# Designing a minibinder against a DUF4252 domain

A surface of leucines, isoleucines and methionines edged with acidic side chains poses a double problem: a binder must cover the greasy middle while accommodating the charges around it. Such was the site on this DUF4252 domain-containing protein from Psychroflexus.

Target sequence: MKQMKQMNQMKQMNQMKQLIQLCSLAIILFSASLNAQDFEKYKEMNGVSSVNINKNLFKLMSQMDLEIEDQEAQEMLEMINQLEHIQIFTTSDPKTMAMLNKDAASYMKSQKLEELMNINGEDGKKVKFYFRPGKNEEIVKQLFMHINDLDESLVIMIEGNVNLSQIGKLAKEFNLPGSKEFNKLEKNN

The starting design was a helical minibinder of 84 residues: SESLEDLLDSDSSLSRLRLLLMAASGEFDHEEVVEIASKYGGDGAAYFFLLLLILFYAAANGENDPEEVKEFAKEMIEEFRKSQ

Predicted starting complex, target first:
Amino acid sequence: MKQMKQMNQMKQMNQMKQLIQLCSLAIILFSASLNAQDFEKYKEMNGVSSVNINKNLFKLMSQMDLEIEDQEAQEMLEMINQLEHIQIFTTSDPKTMAMLNKDAASYMKSQKLEELMNINGEDGKKVKFYFRPGKNEEIVKQLFMHINDLDESLVIMIEGNVNLSQIGKLAKEFNLPGSKEFNKLEKNN
Amino acid sequence: SESLEDLLDSDSSLSRLRLLLMAASGEFDHEEVVEIASKYGGDGAAYFFLLLLILFYAAANGENDPEEVKEFAKEMIEEFRKSQ
Repeated sequence: MKQMKQMNQMKQMNQMKQLIQLCSLAIILFSASLNAQDFEKYKEMNGVSSVNINKNLFKLMSQMDLEIEDQEAQEMLEMINQLEHIQIFTTSDPKTMAMLNKDAASYMKSQKLEELMNINGEDGKKVKFYFRPGKNEEIVKQLFMHINDLDESLVIMIEGNVNLSQIGKLAKEFNLPGSKEFNKLEKNN
Repeated sequence: SESLEDLLDSDSSLSRLRLLLMAASGEFDHEEVVEIASKYGGDGAAYFFLLLLILFYAAANGENDPEEVKEFAKEMIEEFRKSQ
């Protein structure tokens, strides 16, 4: 009687452990999926300006005859046409800024993105450039930028075959965050 | 609300992205967009601003009216060319 009761309790414990292990695996898989979709809620959120550019829009642009004579602009257009996705989220609402800053930090950590640049400006502006590795050191699969300013927060995600040297040119040409700090590092080296 | 002149005078990179988003949402007429693009100090940067503007406009309208996006793009490039 006692020995059969102990065996039944041990069998139930093993079944419960197996259920817990299966649920933990499902939670891990579900969490990875949620992390890939962390910013979807911002696409229709009040107080957030968003831009979502997919392959169909890049294809539409490549079909236009824009008659651009500048060679550097044509090279930038060719680089843009090799991208697969651009997402931009910006907000100046303090509550939404706090949400976006938290989600950006969680995304960079949970996706194990690698640091390219981390800038703490004199005015309190914080700029982080992180990336997902690609096939080599120059081409990355994703570029992730997070800006936390006093009055505004910004996330930019660029996916596709992203060329870091071309991003450096864009940062200089468009005066994007980090261009001044990038030039300081080049001079000192 | 910041004026266009104040935004153009700012050293902030966020001001340039803000100008792009405002332009894509229709807050500036075509002449104002060309003025913004011309402030970038080089034709490459000006065209890059206009290319991003066209992409943002397409994101708002392209799936529903691709011909409107093409017309917008041609008008913006032509206006910029005429201003040079």

Every structure here was computed, and every outcome is a prediction about binding, not a measurement. In each round, a script made substitutions in the binder, and the variant was compared with the running best.

## The hydrophobic face

Round 1 paired F56→W with K70→V, and predicted affinity decreased sharply. Binder F56, on helix 4, had rested against the target's strand residues V51, I53 and I88, while binder K70 only grazed target M64. Tryptophan may have been too bulky, but the variant could not be placed reliably, leaving the cause open.

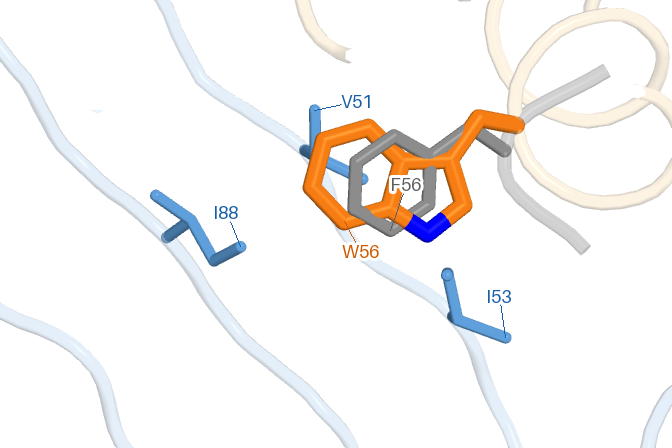
F56→W near target V51, I53 and I88, with the old side chain gray, the new one orange and target residues blue. Only one of the repeated predictions is pictured each time, with dashes for its possible hydrogen bonds; only those that persist from model to model count as bonds in the text.

Round 2, L52→P with A58→V, was predicted to be highly deleterious. Both helix 4 positions had made only glancing contact, L52 with target F174 and A58 with target L57 and L60. No trustworthy pose emerged. Proline lacks the backbone NH that a helix needs, making it the likelier culprit.

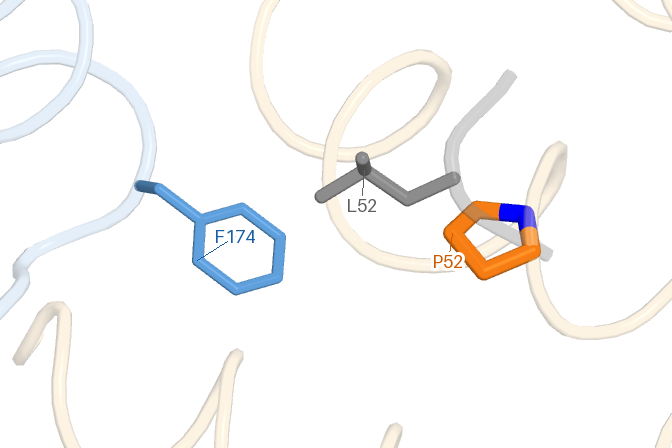
L52→P near target F174, with the variant laid onto the earlier design's pose.

L14→W and I54→Y, in round 3, gave a design expected to be a much weaker binder. Binder L14 had leaned on target I147 and L154, and binder I54 on target M61 and M64. Large rings may have crowded these patches, though the model offered no dependable arrangement to inspect.

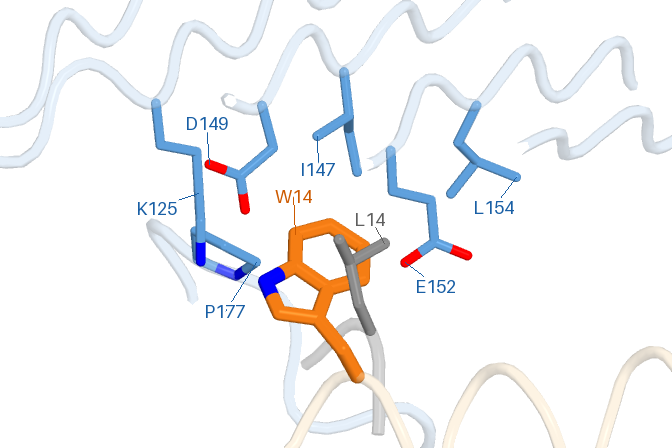
L14→W beside target I147, L154 and P177.

Round 4 combined L21→I, F56→L and R81→E, and was inferior by the score. Binder L21 had brushed target V51 and T90. Position 56 lost its ring, and glutamate could not donate the hydrogen bond that binder R81 had given the backbone of target E67. Placement was again uncertain.

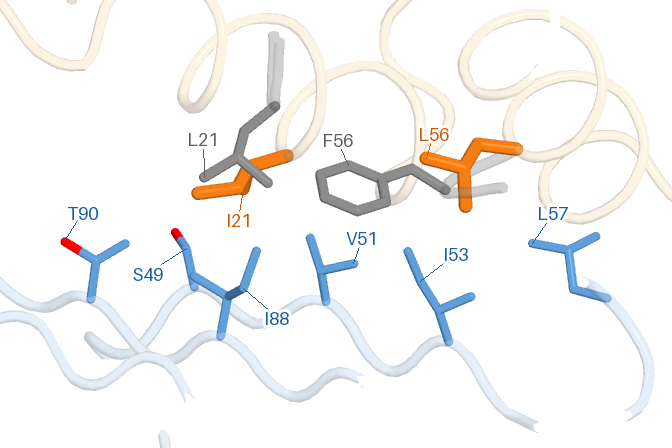
F56→L and L21→I near target V51, I53, I88 and T90.

## The loops and the polar rim

Round 5 introduced S12→D and S13→W, which together were predicted to be neutral. Binder D12 found no lasting partner. Binder W13 kept the serine's contacts with target L176 and P177 and spread onto target V127, M145, I147 and N175. Losses elsewhere, including binder I54's contact with target M64, may have offset this. The starting design remained the running best.

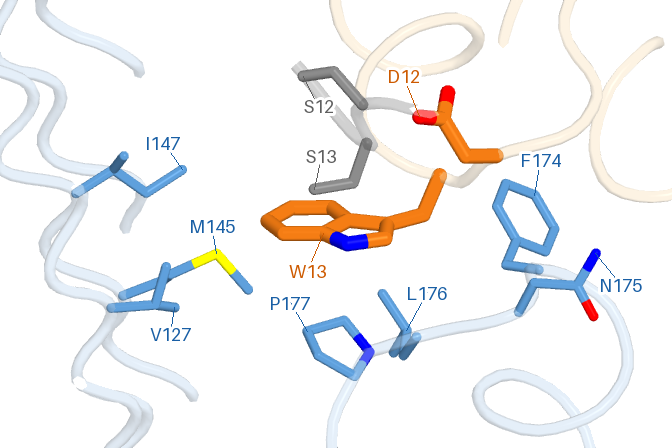
S13→W and S12→D near target V127, M145, I147, L176 and P177.

With I36→L, F56→I and R81→A in round 6, predicted affinity fell steeply. Binder I36 had no regular contact, so the direct changes at the interface were the loss of F56's ring and R81's hydrogen-bond donor. Lacking a credible pose, the variant could not show which mattered.

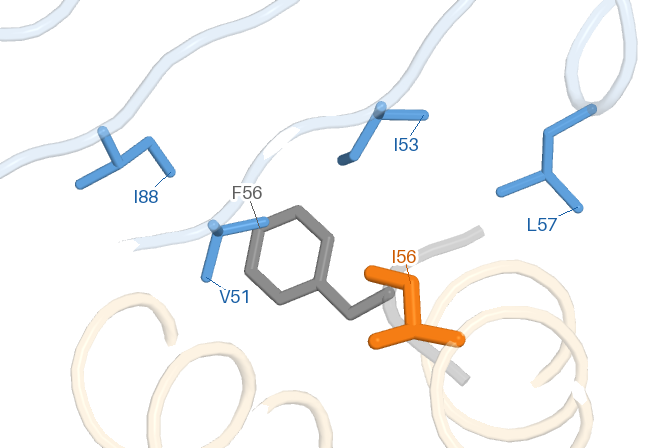
F56→I near target V51, I53, L57 and I88.

Round 7 brought R18→H and A46→S, and predicted affinity increased. On binder helix 2, H18 replaced arginine's salt bridge to target E152 with a hydrogen bond. In the loop before helix 4, S46 hydrogen-bonded to target E173, which alanine's methyl could not do. Binder R16 also gained a salt bridge to that glutamate, and binder D43 no longer sat close to the like-charged target D70. Better pairing along the acidic rim plausibly helped, and this became the running best.

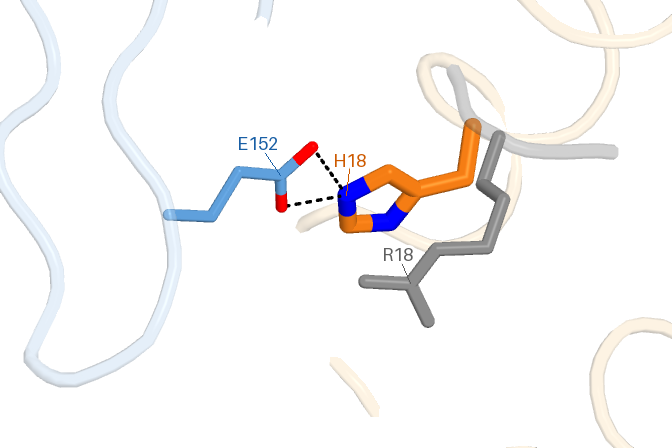
R18→H beside target E152.

## Helices 2 and 4 and their flanking loops

The round 8 pair, A24→P and L51→I, was predicted to be harmful. Proline, in helix 2, gave up alanine's contact with target V51. Binder L51 had lain against target M61, L77 and I80; isoleucine kept L77 and reached I68 but left the other two. Branching nearer the backbone may have fitted this hollow less well.

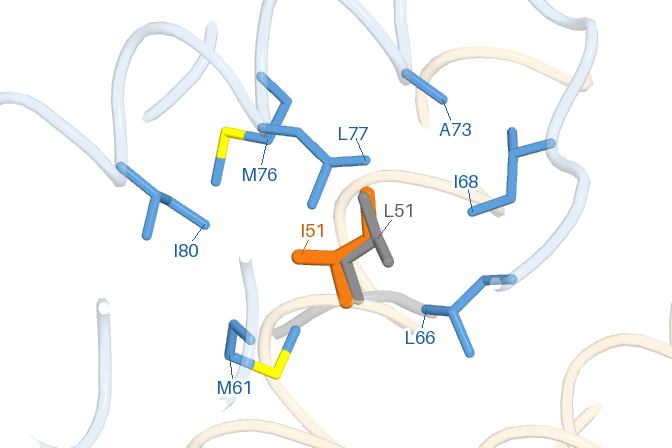
L51→I among target M61, I68, L77 and I80.

S15→D and A59→I followed in round 9, and the result was far inferior by the score. Binder D15 lost serine's faint contact with target N175. Binder I59 met target L57 instead of I53, the pose shifted, and binder L55 also came off target I53. Position 59 may have lacked room for a larger side chain.

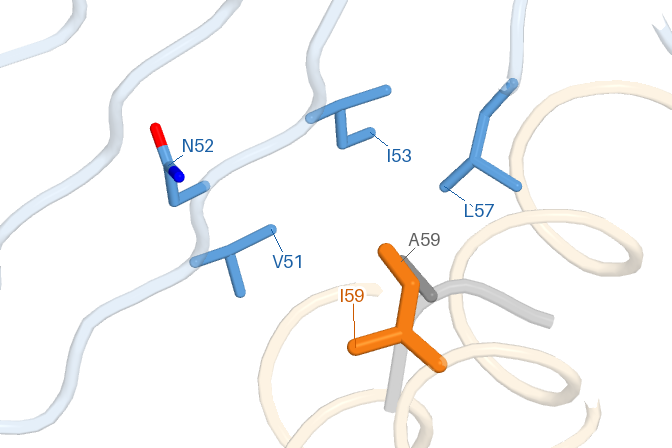
A59→I near target V51, I53 and L57.

Round 10 tried S13→D with Y47→S, a combination predicted to be beneficial. Binder D13 traded serine's hydrogen bond to target K125 for contact with target P177. At the start of helix 4, Y47 had covered target I68, D70 and A73; S47 still touched A73 and hydrogen-bonded to D70. A small hydroxyl group may have suited this acidic edge better than a ring, though neither substitution was tested alone. Both passed into the running best.

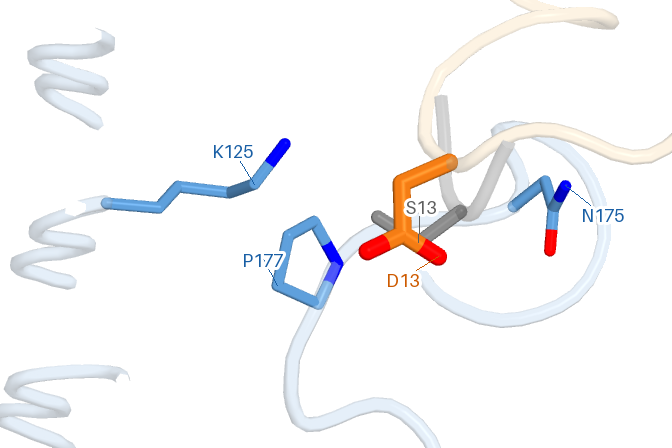
S13→D near target K125, N175 and P177.

In round 11, S15→L and L50→V lowered predicted affinity greatly. The original binder residues had only skimmed target N175 and I68, respectively, and their replacements made no sustained contact. Binder S46 lost its hydrogen bond to target E173, but the contacts did not explain so large a drop.

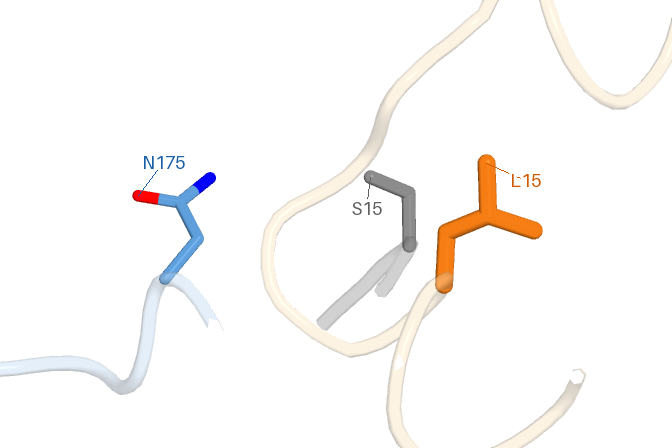
S15→L near target N175.

Round 12 made L51→N and E63→M, yielding what was expected to be a far weaker binder. Binder L51 had nestled among target M61, A73, M76 and L77; asparagine retained only M61. Binder M63 lost glutamate's contact with target L57, and the pose moved. A polar amide was probably a poor match for these nonpolar neighbours.

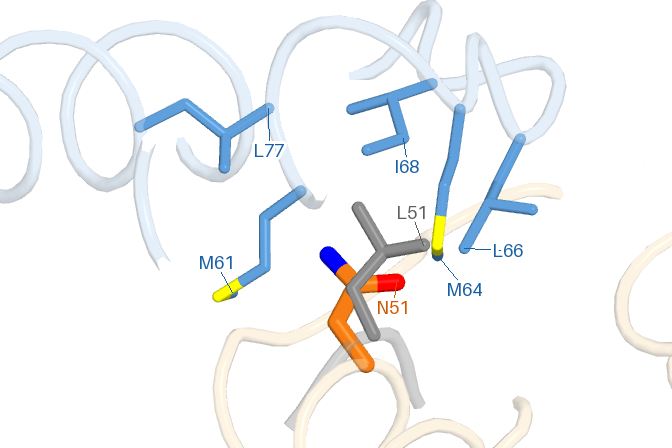
L51→N near target M61, I68 and L77, with the old binder laid onto the new pose.

A24→L and F48→G, in round 13, were predicted to be deleterious. Binder L24 kept target V51 and added I88. Binder F48, however, had spanned target M76, M79, K169, L170 and E173, whereas glycine hardly reached the surface. Removing that ring, and putting flexible glycine in a helix, likely outweighed any gain.

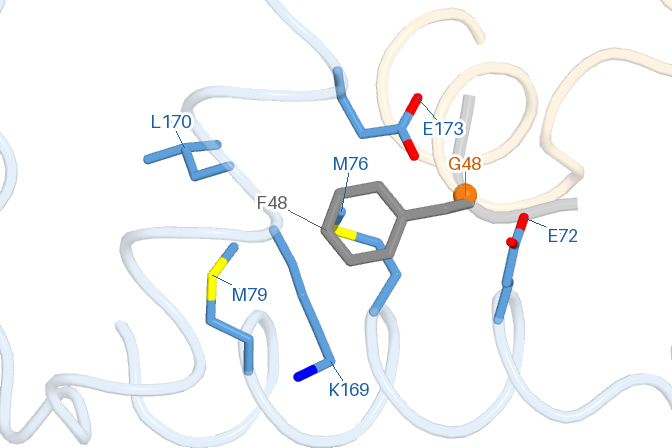
F48→G near target M76, M79, K169, L170 and E173.

## Helix 5 and the helix contacts opposite it

Round 14 joined F49→L, K74→R and I77→V, and was superior by the score. Binder L49 settled against target E173, which phenylalanine had only grazed. On helix 5, R74 lightly touched target L66 as well as D65, and V77 preserved isoleucine's packing with target L66 and I68. These small differences did not clearly explain the gain. All three joined the running best.

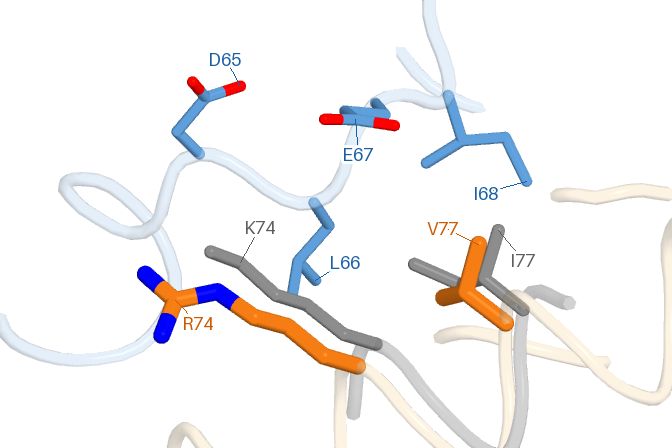
I77→V and K74→R beside target D65, L66, E67 and I68.

After L17→I, M22→A and S83→L in round 15, predicted affinity decreased substantially. Binder positions 22 and 83 made no persistent contact before or after. Binder L17 had bridged target L154, I156 and F174, but isoleucine held only F174, and binder L14 lost target K125 and L176. Leucine's shape probably mattered, although effects on the binder's own fold remained possible.

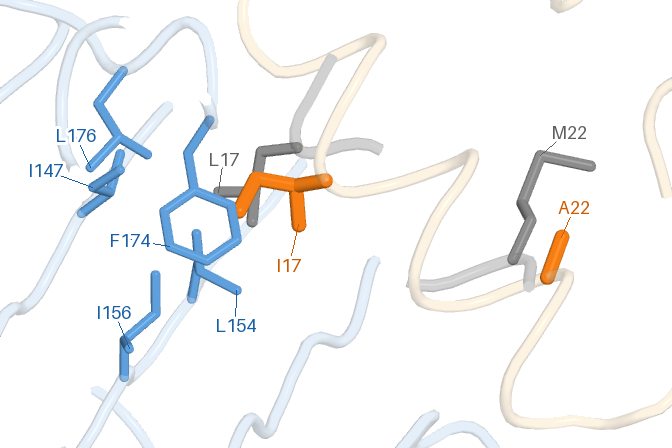
L17→I and M22→A near target L154, I156 and F174.

## What this target wants

The best design overall came from round 14 and carried S13→D, R18→H, A46→S, Y47→S, F49→L, K74→R and I77→V. It had a confidently modelled interface and was expected to be a much stronger binder than the start.

Final sequence: SESLEDLLDSDSDLSRLHLLLMAASGEFDHEEVVEIASKYGGDGASSFLLLLLILFYAAANGENDPEEVKEFAREMVEEFRKSQ

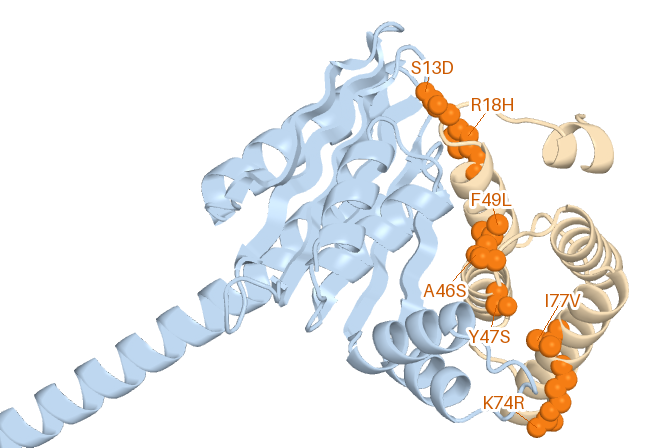
The final complex, with the target pale blue, the binder pale orange and side chains that differ from the start as orange spheres.

The predictions favored a hydrophobic core on binder helix 4: F48 over target M76 and L170, L51 against target M61 and L77, L55 against target I53 and F58, and F56 on target I88, with a small alanine at binder position 59. Binder L14 and L17 covered a second patch around target I147, L154 and F174.

At the rim, they favored hydrogen-bond donors: binder H18 for target E152, S46 and R16 for target E173, S47 for target D70, and R81 for target E67.

They disfavored variants with helical prolines, replacements for F56, extra bulk at binder positions 14, 54 or 59, glycine at 48, isoleucine at 17 or 51, or asparagine at 51. Because substitutions always came in groups, each of these preferences remains an inference.